Minibinder design against a Luteimicrobium STAS domain-containing protein

Target sequence: MHEQNNRTDPAGEPDGASVDVADELVGASIDEVSGVERDPGDVGVIVGSQRVRIVLAGEIDIDLEHDLRDAIGDAEDTGLPIEIDAHHVTFIDSSGVSFLAELASRANPPVRVLRAPPSMRFLLTVTRLDELVELVDVDPGLD

Starting binder: QPISFKEILKYENLFIEADEDNNVVLYERDKDGKIKILLEANLKKEDKEDVKKRIYSVVKDYDEKNKGFIKEKKQ

Modelled complex:
Amino acid sequence: MHEQNNRTDPAGEPDGASVDVADELVGASIDEVSGVERDPGDVGVIVGSQRVRIVLAGEIDIDLEHDLRDAIGDAEDTGLPIEIDAHHVTFIDSSGVSFLAELASRANPPVRVLRAPPSMRFLLTVTRLDELVELVDVDPGLD
Amino acid sequence: QPISFKEILKYENLFIEADEDNNVVLYERDKDGKIKILLEANLKKEDKEDVKKRIYSVVKDYDEKNKGFIKEKKQ
Repeated sequence: MHEQNNRTDPAGEPDGASVDVADELVGASIDEVSGVERDPGDVGVIVGSQRVRIVLAGEIDIDLEHDLRDAIGDAEDTGLPIEIDAHHVTFIDSSGVSFLAELASRANPPVRVLRAPPSMRFLLTVTRLDELVELVDVDPGLD
Repeated sequence: QPISFKEILKYENLFIEADEDNNVVLYERDKDGKIKILLEANLKKEDKEDVKKRIYSVVKDYDEKNKGFIKEKKQ
């Protein structure tokens, strides 16, 4: 057993927690200190005549689980080829990727992921989800 | 030897995230919600192939450590 495993307590990093622990920071700009305000996650479905589009925006994480599961189900129920418009995604984590992976593993033809931001494309590559979906840089509506 | 999305996504305590500022973070979170950051990178400041290789290396090390923990018991 690696003794460091029991000490996998991050050597460096409950730093954010120490800031939070200081009561003198009561509401005092935790959002400002973090410096990041992200759009809430949102998902919609647009059913076209030949394709169905799942539109993602904002933060794609576990908080969007129910809405995303509903959208995926609705898209699958059409029986049409599925595309995902990711142009407005501002954040995605492994929870979000897992929902997309479930869809991608079932989809035929493969899901098209449109305009994924560079870091999202990277995440899809690292998780190898890019092998199950088609990454497309353009959207006919965008051109 | 690349690690598949099954290997990264199968660990309930292992997470990866990316944002619009090209930040990528790999971290673990325990049952109590405590977070340990395993790797942070920015894709505009670092070569993405190097970041990818480091992510795979960190995930491999994480897997070895979890095998050590799990030898006591599966939770």

All structures and binding outcomes here came from prediction, and none was measured.

The first step made the binder mutations E28R and L43R. E28 had no steady contact with the target, while L43, in a loop, rested against target S119 and F122. The pair was predicted to diminish binding sharply, and the starting design remained the current lead. No reliable complex emerged. A charged arginine probably suited the F122 ring less well than leucine did, although L43R was not tested alone.

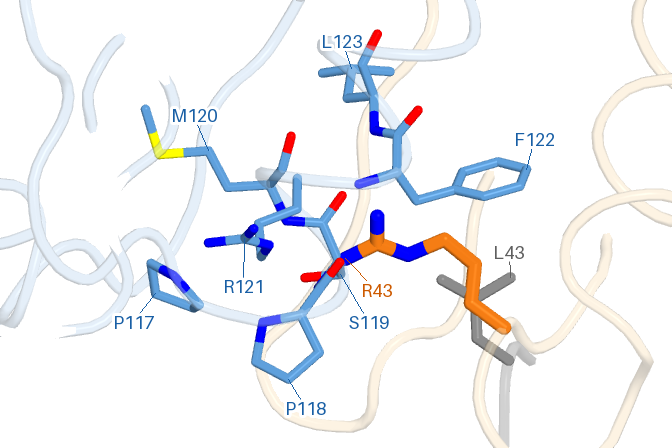
L43R overlaid on the earlier pose near target S119 and F122, with the old side chain gray, the new one orange and target residues blue. Each close-up shows one of several predicted models, with close polar atoms joined by dashes; only those that persist from model to model count as bonds in the text.

The second step introduced I55M and Y56I in the binder's second helix. I55 lay against target F122 and V126, and Y56 against V126. This variant scored below the current lead. The binder shifted and its I8 reached target T127. M55 kept both partners, but I56 lost contact, suggesting that the shorter side chain could not cover V126 as tyrosine had.

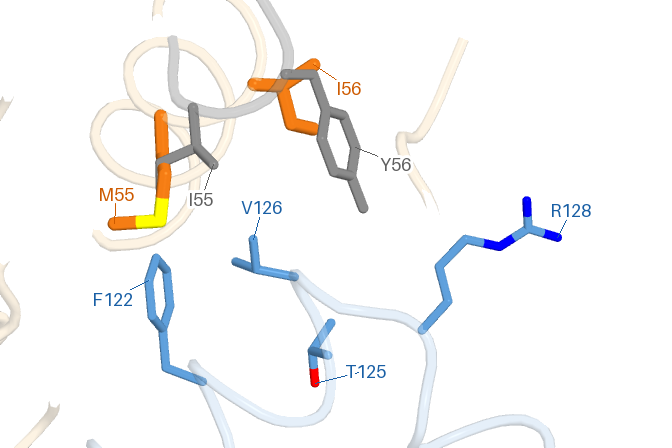
I55M and Y56I beside target F122 and V126.

Next came P2G, I3P, D19V and N22D. P2 and I3 had no lasting target contacts, and N22 grazed target P118 and S119. D19, on the first strand, leaned on target F91 and made a backbone hydrogen bond to S119. The predicted effect was negative. In a shifted pose, V19 kept F91 but lost the bond to S119, which binder E20 took up while losing its packing on target T90. Disturbing this end of the strand may have been costly, but the four mutations could not be separated.

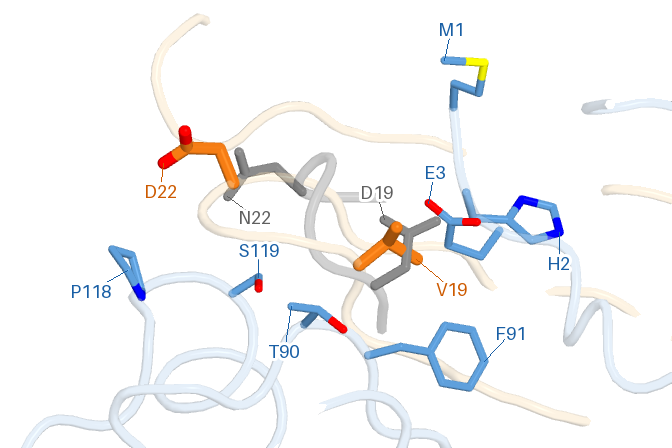
D19V and N22D near target F91, P118 and S119.

Step four combined F15S and A18L on the first strand. F15 only brushed target S94, whereas A18 paired its backbone with target I92 and fitted against S119 and L123. The result was a far poorer predicted binder, with no dependable pose. Backbone pairing holds a side chain at a fixed spot, and leucine probably needed more room there than alanine.

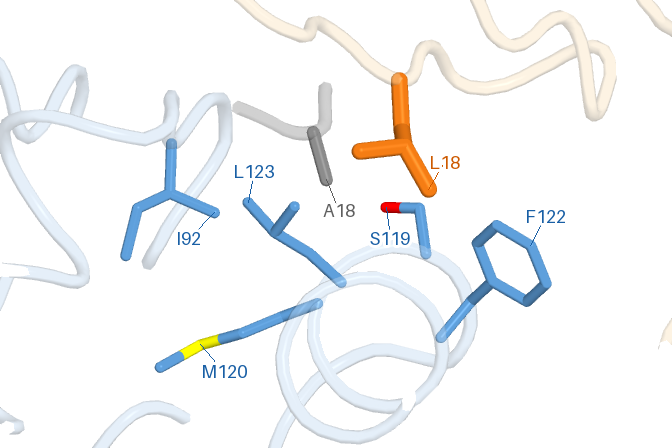
A18L among target I92, S119 and L123.

The fifth step was I16L alone. I16 hydrogen-bonded through its backbone to target S94 and set its side chain against L123. The mutation was predicted to diminish binding. L16 retained these interactions and added target V126, though the pose moved, so the contacts did not explain the decline. Isoleucine branches closer to the backbone and generally favors strands more than leucine does, which may have mattered.

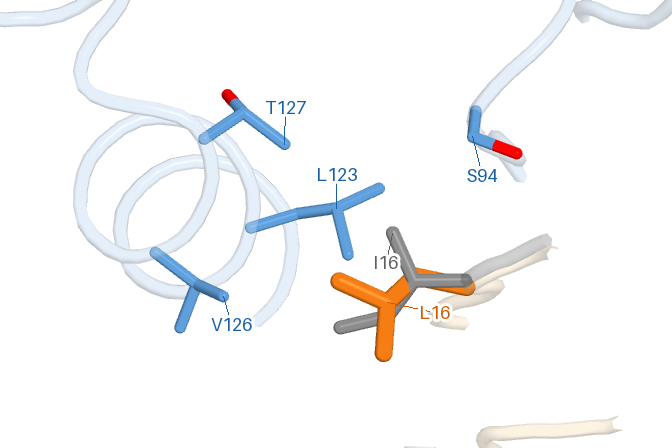
I16L with target S94, L123 and V126, the old binder overlaid on the new pose.

In step six, I16K replaced the same isoleucine, with its links to target S94 and L123. It scored far below the current lead, and the binder could not be placed with any certainty. Lysine would bring a charge to a nonpolar contact. Taken with I16L, this suggested that both hydrophobicity and shape counted at position 16.

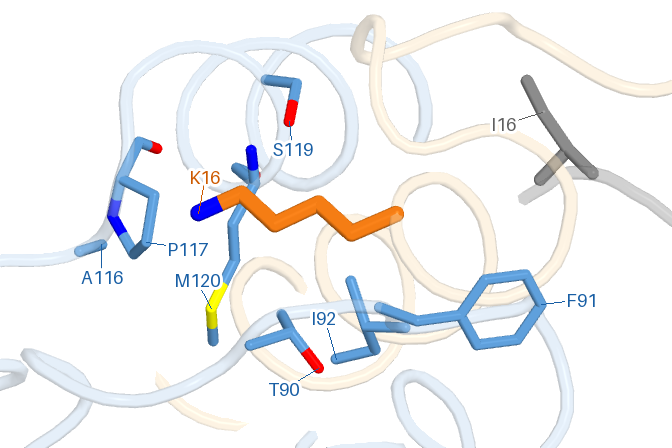
I16K overlaid on the earlier pose, with target F91, I92, S119 and M120 drawn.

Step seven put F5L and K6L into the first helix. F5 sat against target T127, and K6 made no steady contact. The pair was predicted to boost binding and became the current lead. As the binder repositioned, L5 met target R128 and L132, and L6 lightly touched A101 and T127. Binder Y27 and I35 also reached target I30, while binder E17 came near the like-charged target D31. Two leucines may have given the helix a better-fitting nonpolar face, though neither could be credited individually.

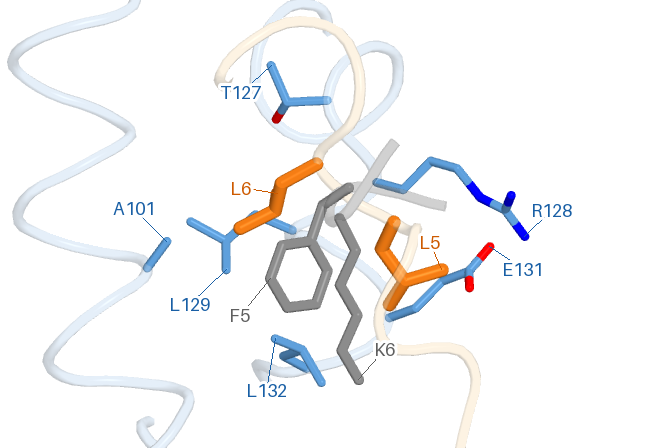
F5L and K6L near target A101, T127, R128 and L132.

The eighth step, A18F, changed the alanine that paired with target I92 beside S119. Its predicted effect was strongly negative, and no credible complex was found. As a single mutation, it supported the reading that position 18 had no space for a bulky side chain.

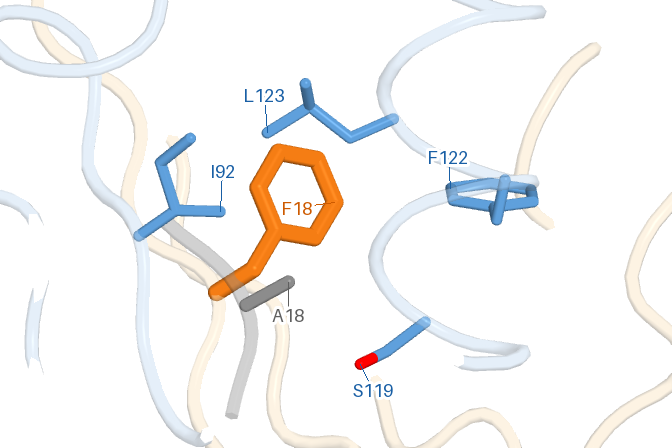
A18F with target I92, S119, F122 and L123.

Step nine made K48P and K60E in the second helix, where K48 lay on target F122 and K60 had no regular partner. Predicted binding was essentially unchanged, and the mutations were not kept. P48 still met F122, so that contact apparently did not need lysine's charge. Binder Y27 and I35 left target I30 and binder E17 moved away from target D31, with no net effect.

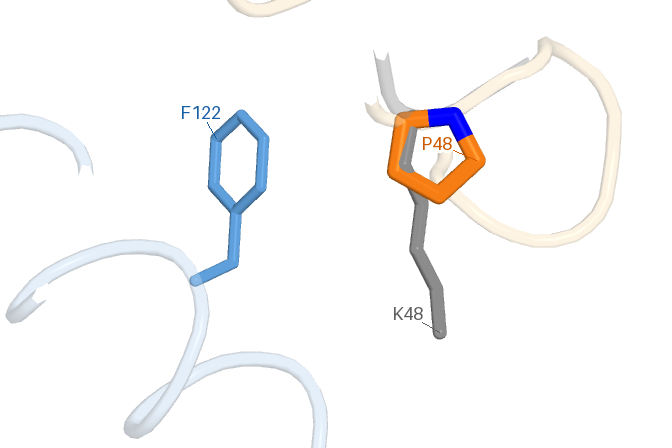
K48P beside target F122.

The tenth step brought S4T, F15T, E17Q and D63A. S4 and D63 had no steady contacts, and F15 skimmed target S94. E17 rested on target I30, F91 and D93, close to the negative charge of D31. The variant scored above the current lead and replaced it, carrying all four mutations forward. Q17 kept the same packing without the charge, T15 grazed target D93 and S94, and T4 and A63 made no lasting contact. Binder I8 lost its packing on target V126, and binder Y56 its hydrogen bond to that residue. Less repulsion from the two aspartates and threonine's preference for strands were plausible reasons for the gain, but neither was isolated.

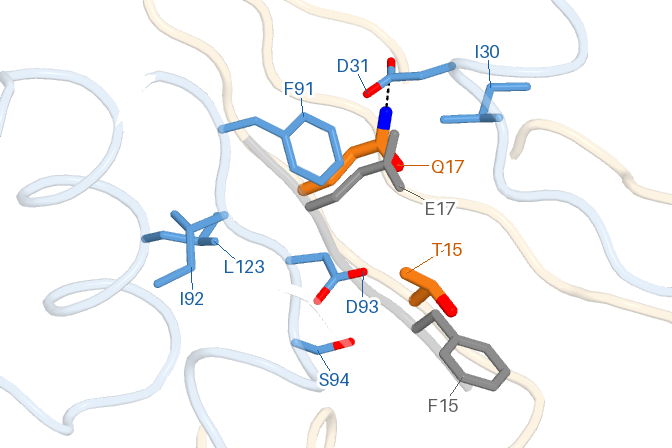
E17Q and F15T near target I30, D31, F91, D93 and S94.

Step eleven was D19Q. In the current lead, D19 formed a salt bridge with target R38 as well as its backbone hydrogen bond to S119. The mutation was predicted to diminish binding greatly. Q19 kept the S119 bond, packed against target F91 and hydrogen-bonded to R38, but could no longer pair charges with it. The short, acidic side chain seemed to suit this spot better than a longer neutral one.

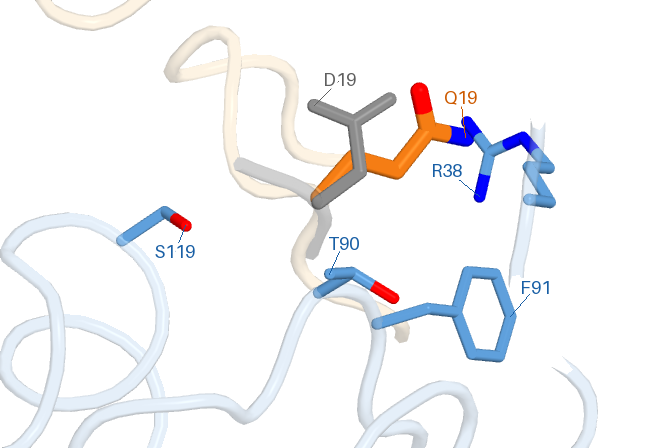
D19Q with target R38, F91 and S119.

Step twelve combined L5Y, L9F, E20L and L43K. L5 had slight contact with target T127 and R128, and L9 lay against S94, V97 and T127. E20 paired its backbone with target T90, and L43 covered S119 and F122. This was a much poorer predicted binder, lacking any trustworthy pose. Larger rings may have crowded the first helix, and position 43 had again received a charge beside F122, but any of the four could have contributed.

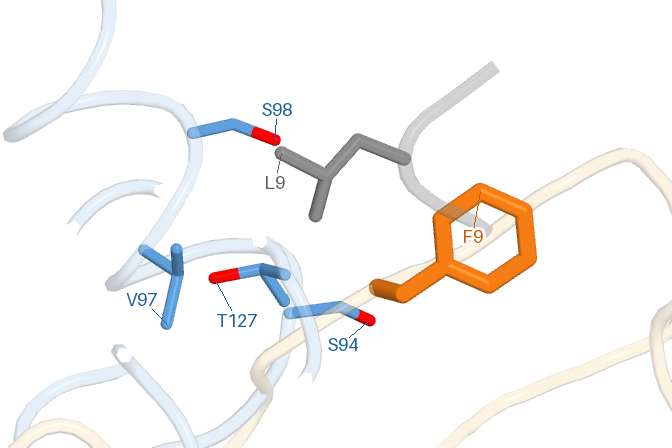
L9F overlaid on the earlier pose near target S94, V97 and T127.

In step thirteen, E12L changed a first-helix residue with no steady target contact. The predicted effect was positive, and the variant became the current lead. L12 made no steady contact either. However, binder L6 now packed against target S94 and V97, binder L9 gave up S94, and binder T15 settled onto target D93. The benefit was probably indirect, perhaps through better seating of the helix or less negative charge facing an acidic target.

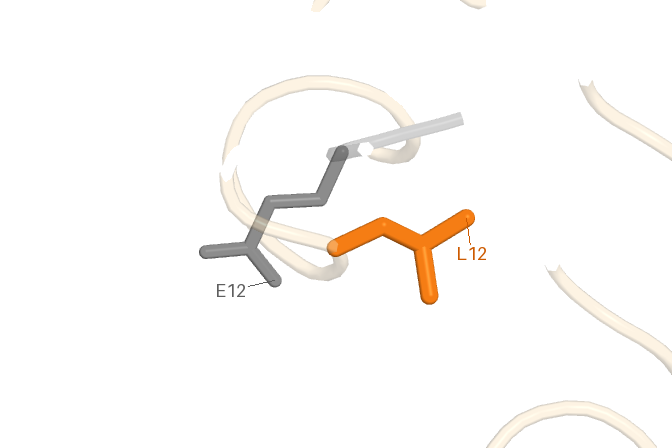
E12L, with no target residue close enough to be drawn.

Step fourteen introduced A18Y, V24N, V25I and R29L. A18 still paired with target I92 next to S119. On the second strand, V24 touched target F122, V25 brushed I30, and R29 had no stable partner. The design scored far below the current lead and yielded no convincing complex. Tyrosine at 18 fitted the earlier pattern of crowding, and a polar asparagine against F122 may have added to the loss.

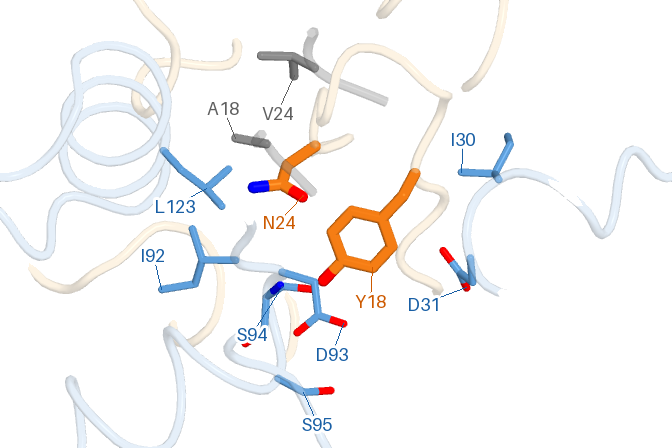
A18Y and V24N overlaid on the earlier pose, with target I30, I92, D93 and L123 drawn.

The fifteenth step made D19W, E20N, D32Q and I55Y. D19 and E20 made backbone hydrogen bonds to target S119 and T90 respectively, D32 had no steady contact, and I55 spanned target F122 and V126. The predicted effect was heavily negative. In the altered pose, W19 lay across target V33, S34, G35 and F91 but lost the S119 bond. N20 kept the backbone bond to T90 without the packing, and Y55 retained only V126. The tryptophan's new surface evidently did not make up for the other changes, though their separate costs were unknown.

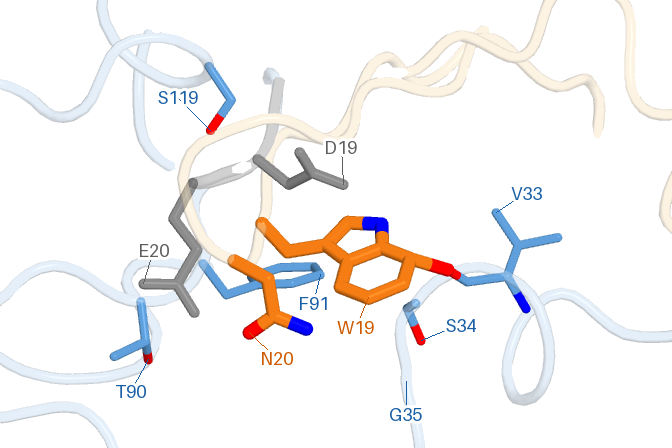
D19W and E20N near target V33, S34, G35, T90, F91 and S119.

Step sixteen, K52A, shortened a second-helix residue that lay along target F122 and V126. It scored about level with the current lead and was not adopted. A52 still touched F122, but the pose shifted and both it and binder I55 lost V126. The long lysine side chain therefore appeared dispensable.

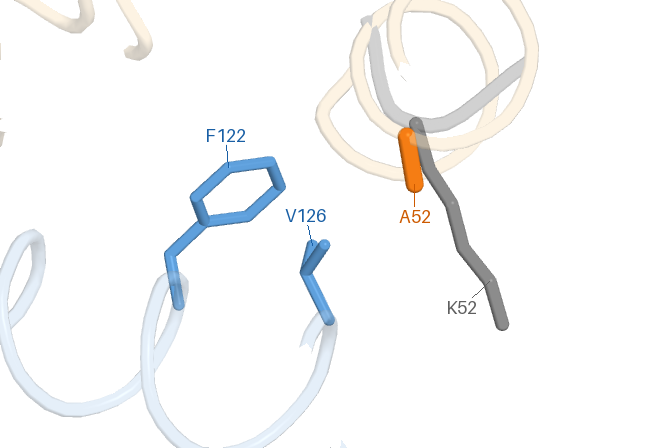
K52A with target F122 and V126, the old binder overlaid on the new pose.

Step seventeen was Y27K, at a second-strand position that by then had no steady target contact. The predicted effect was neutral, and the current lead stood. K27 also stayed clear of the target, which probably explained the tolerance.

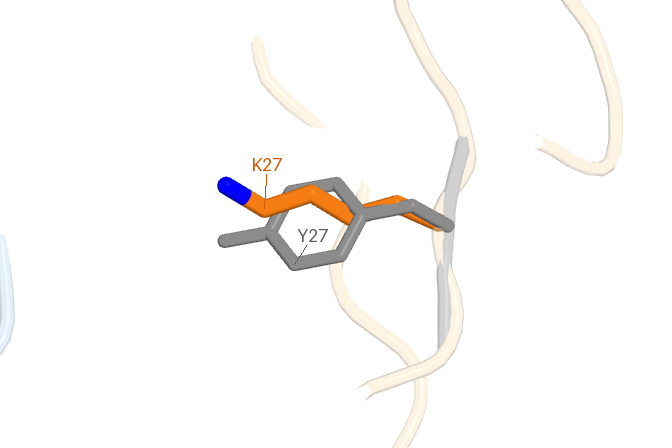
Y27K with the old binder overlaid on the new pose and no target residue near enough to be drawn.

Step eighteen joined L5N, D19N, E20T and I55K. L5 now rested on target V126, D19 and E20 held their bonds to target S119 and T90, and I55 covered F122 and V126. The set was predicted to diminish binding severely, and no well-defined pose was obtained. Two nonpolar contacts had become polar and the aspartate at 19 had been replaced again, any of which could have been responsible.

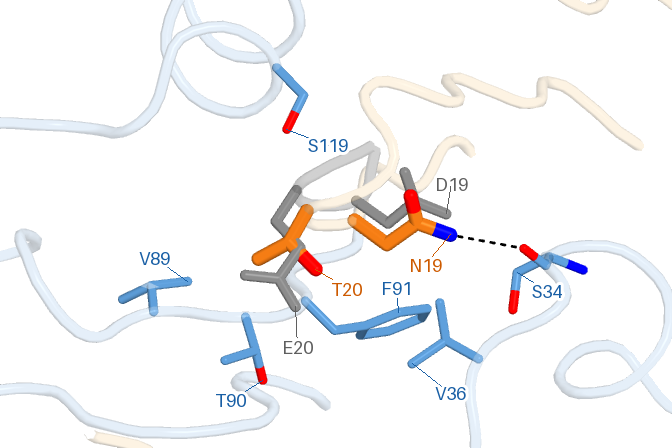
D19N and E20T near target T90, F91 and S119.

Step nineteen, N22S, changed a residue that only skimmed target P118 and S119. The variant was neither a better nor a poorer predicted binder, and it was not kept. S22 still grazed S119, consistent with a peripheral position. Binder D19 came near the like-charged target D31 without an evident penalty.

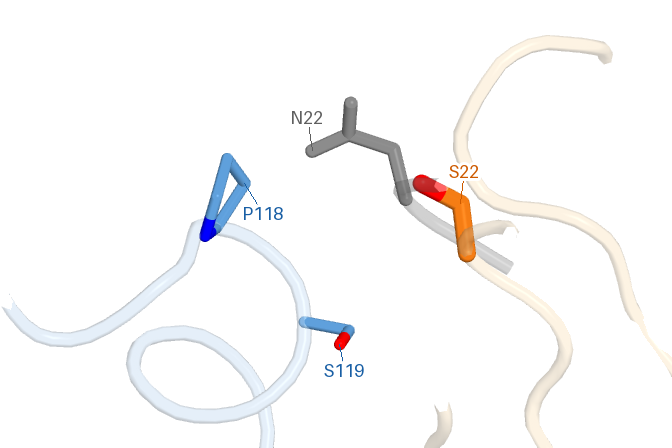
N22S beside target P118 and S119.

The best design overall came from step thirteen and carried S4T, F5L, K6L, E12L, F15T, E17Q and D63A. It was a far better predicted binder than the starting design, with a confidently modelled interface.

Final binder: QPITLLEILKYLNLTIQADEDNNVVLYERDKDGKIKILLEANLKKEDKEDVKKRIYSVVKDYAEKNKGFIKEKKQ

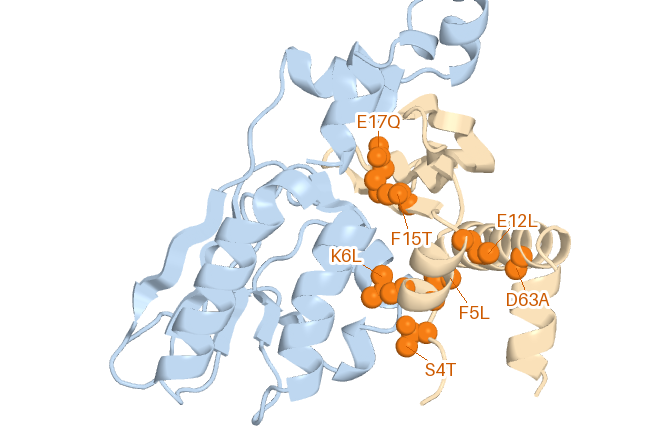
The whole final complex, with the target pale blue, the binder pale orange and side chains that differ from the start shown as orange spheres.

On this target, the predictions favored a binder strand whose positions 16, 18 and 20 paired through the backbone with target S94, I92 and T90. The single mutations gave the firmest guidance: isoleucine at 16 against target L123, a small alanine at 18, and aspartate at 19 near target S119 and R38. Neutral Q17 and T15 beside target D93 were favored as part of a group.

Around that strand, the predictions favored nonpolar cover for target F122 and V126 from binder V24, L43, V51, I55 and Y56, although this evidence came from contacts and combined mutations. On the first helix, they favored leucines at 5 and 6, facing target V126 and the S94, V97 and T127 patch respectively, and leucine at 12 despite its lack of direct contact. Positions 22, 27, 48, 52 and 60 tolerated the substitutions tried. The changes to avoid were bulk at 18, leucine or lysine at 16, replacement of D19 and, less certainly, polar or charged residues at 24, 43 and 55.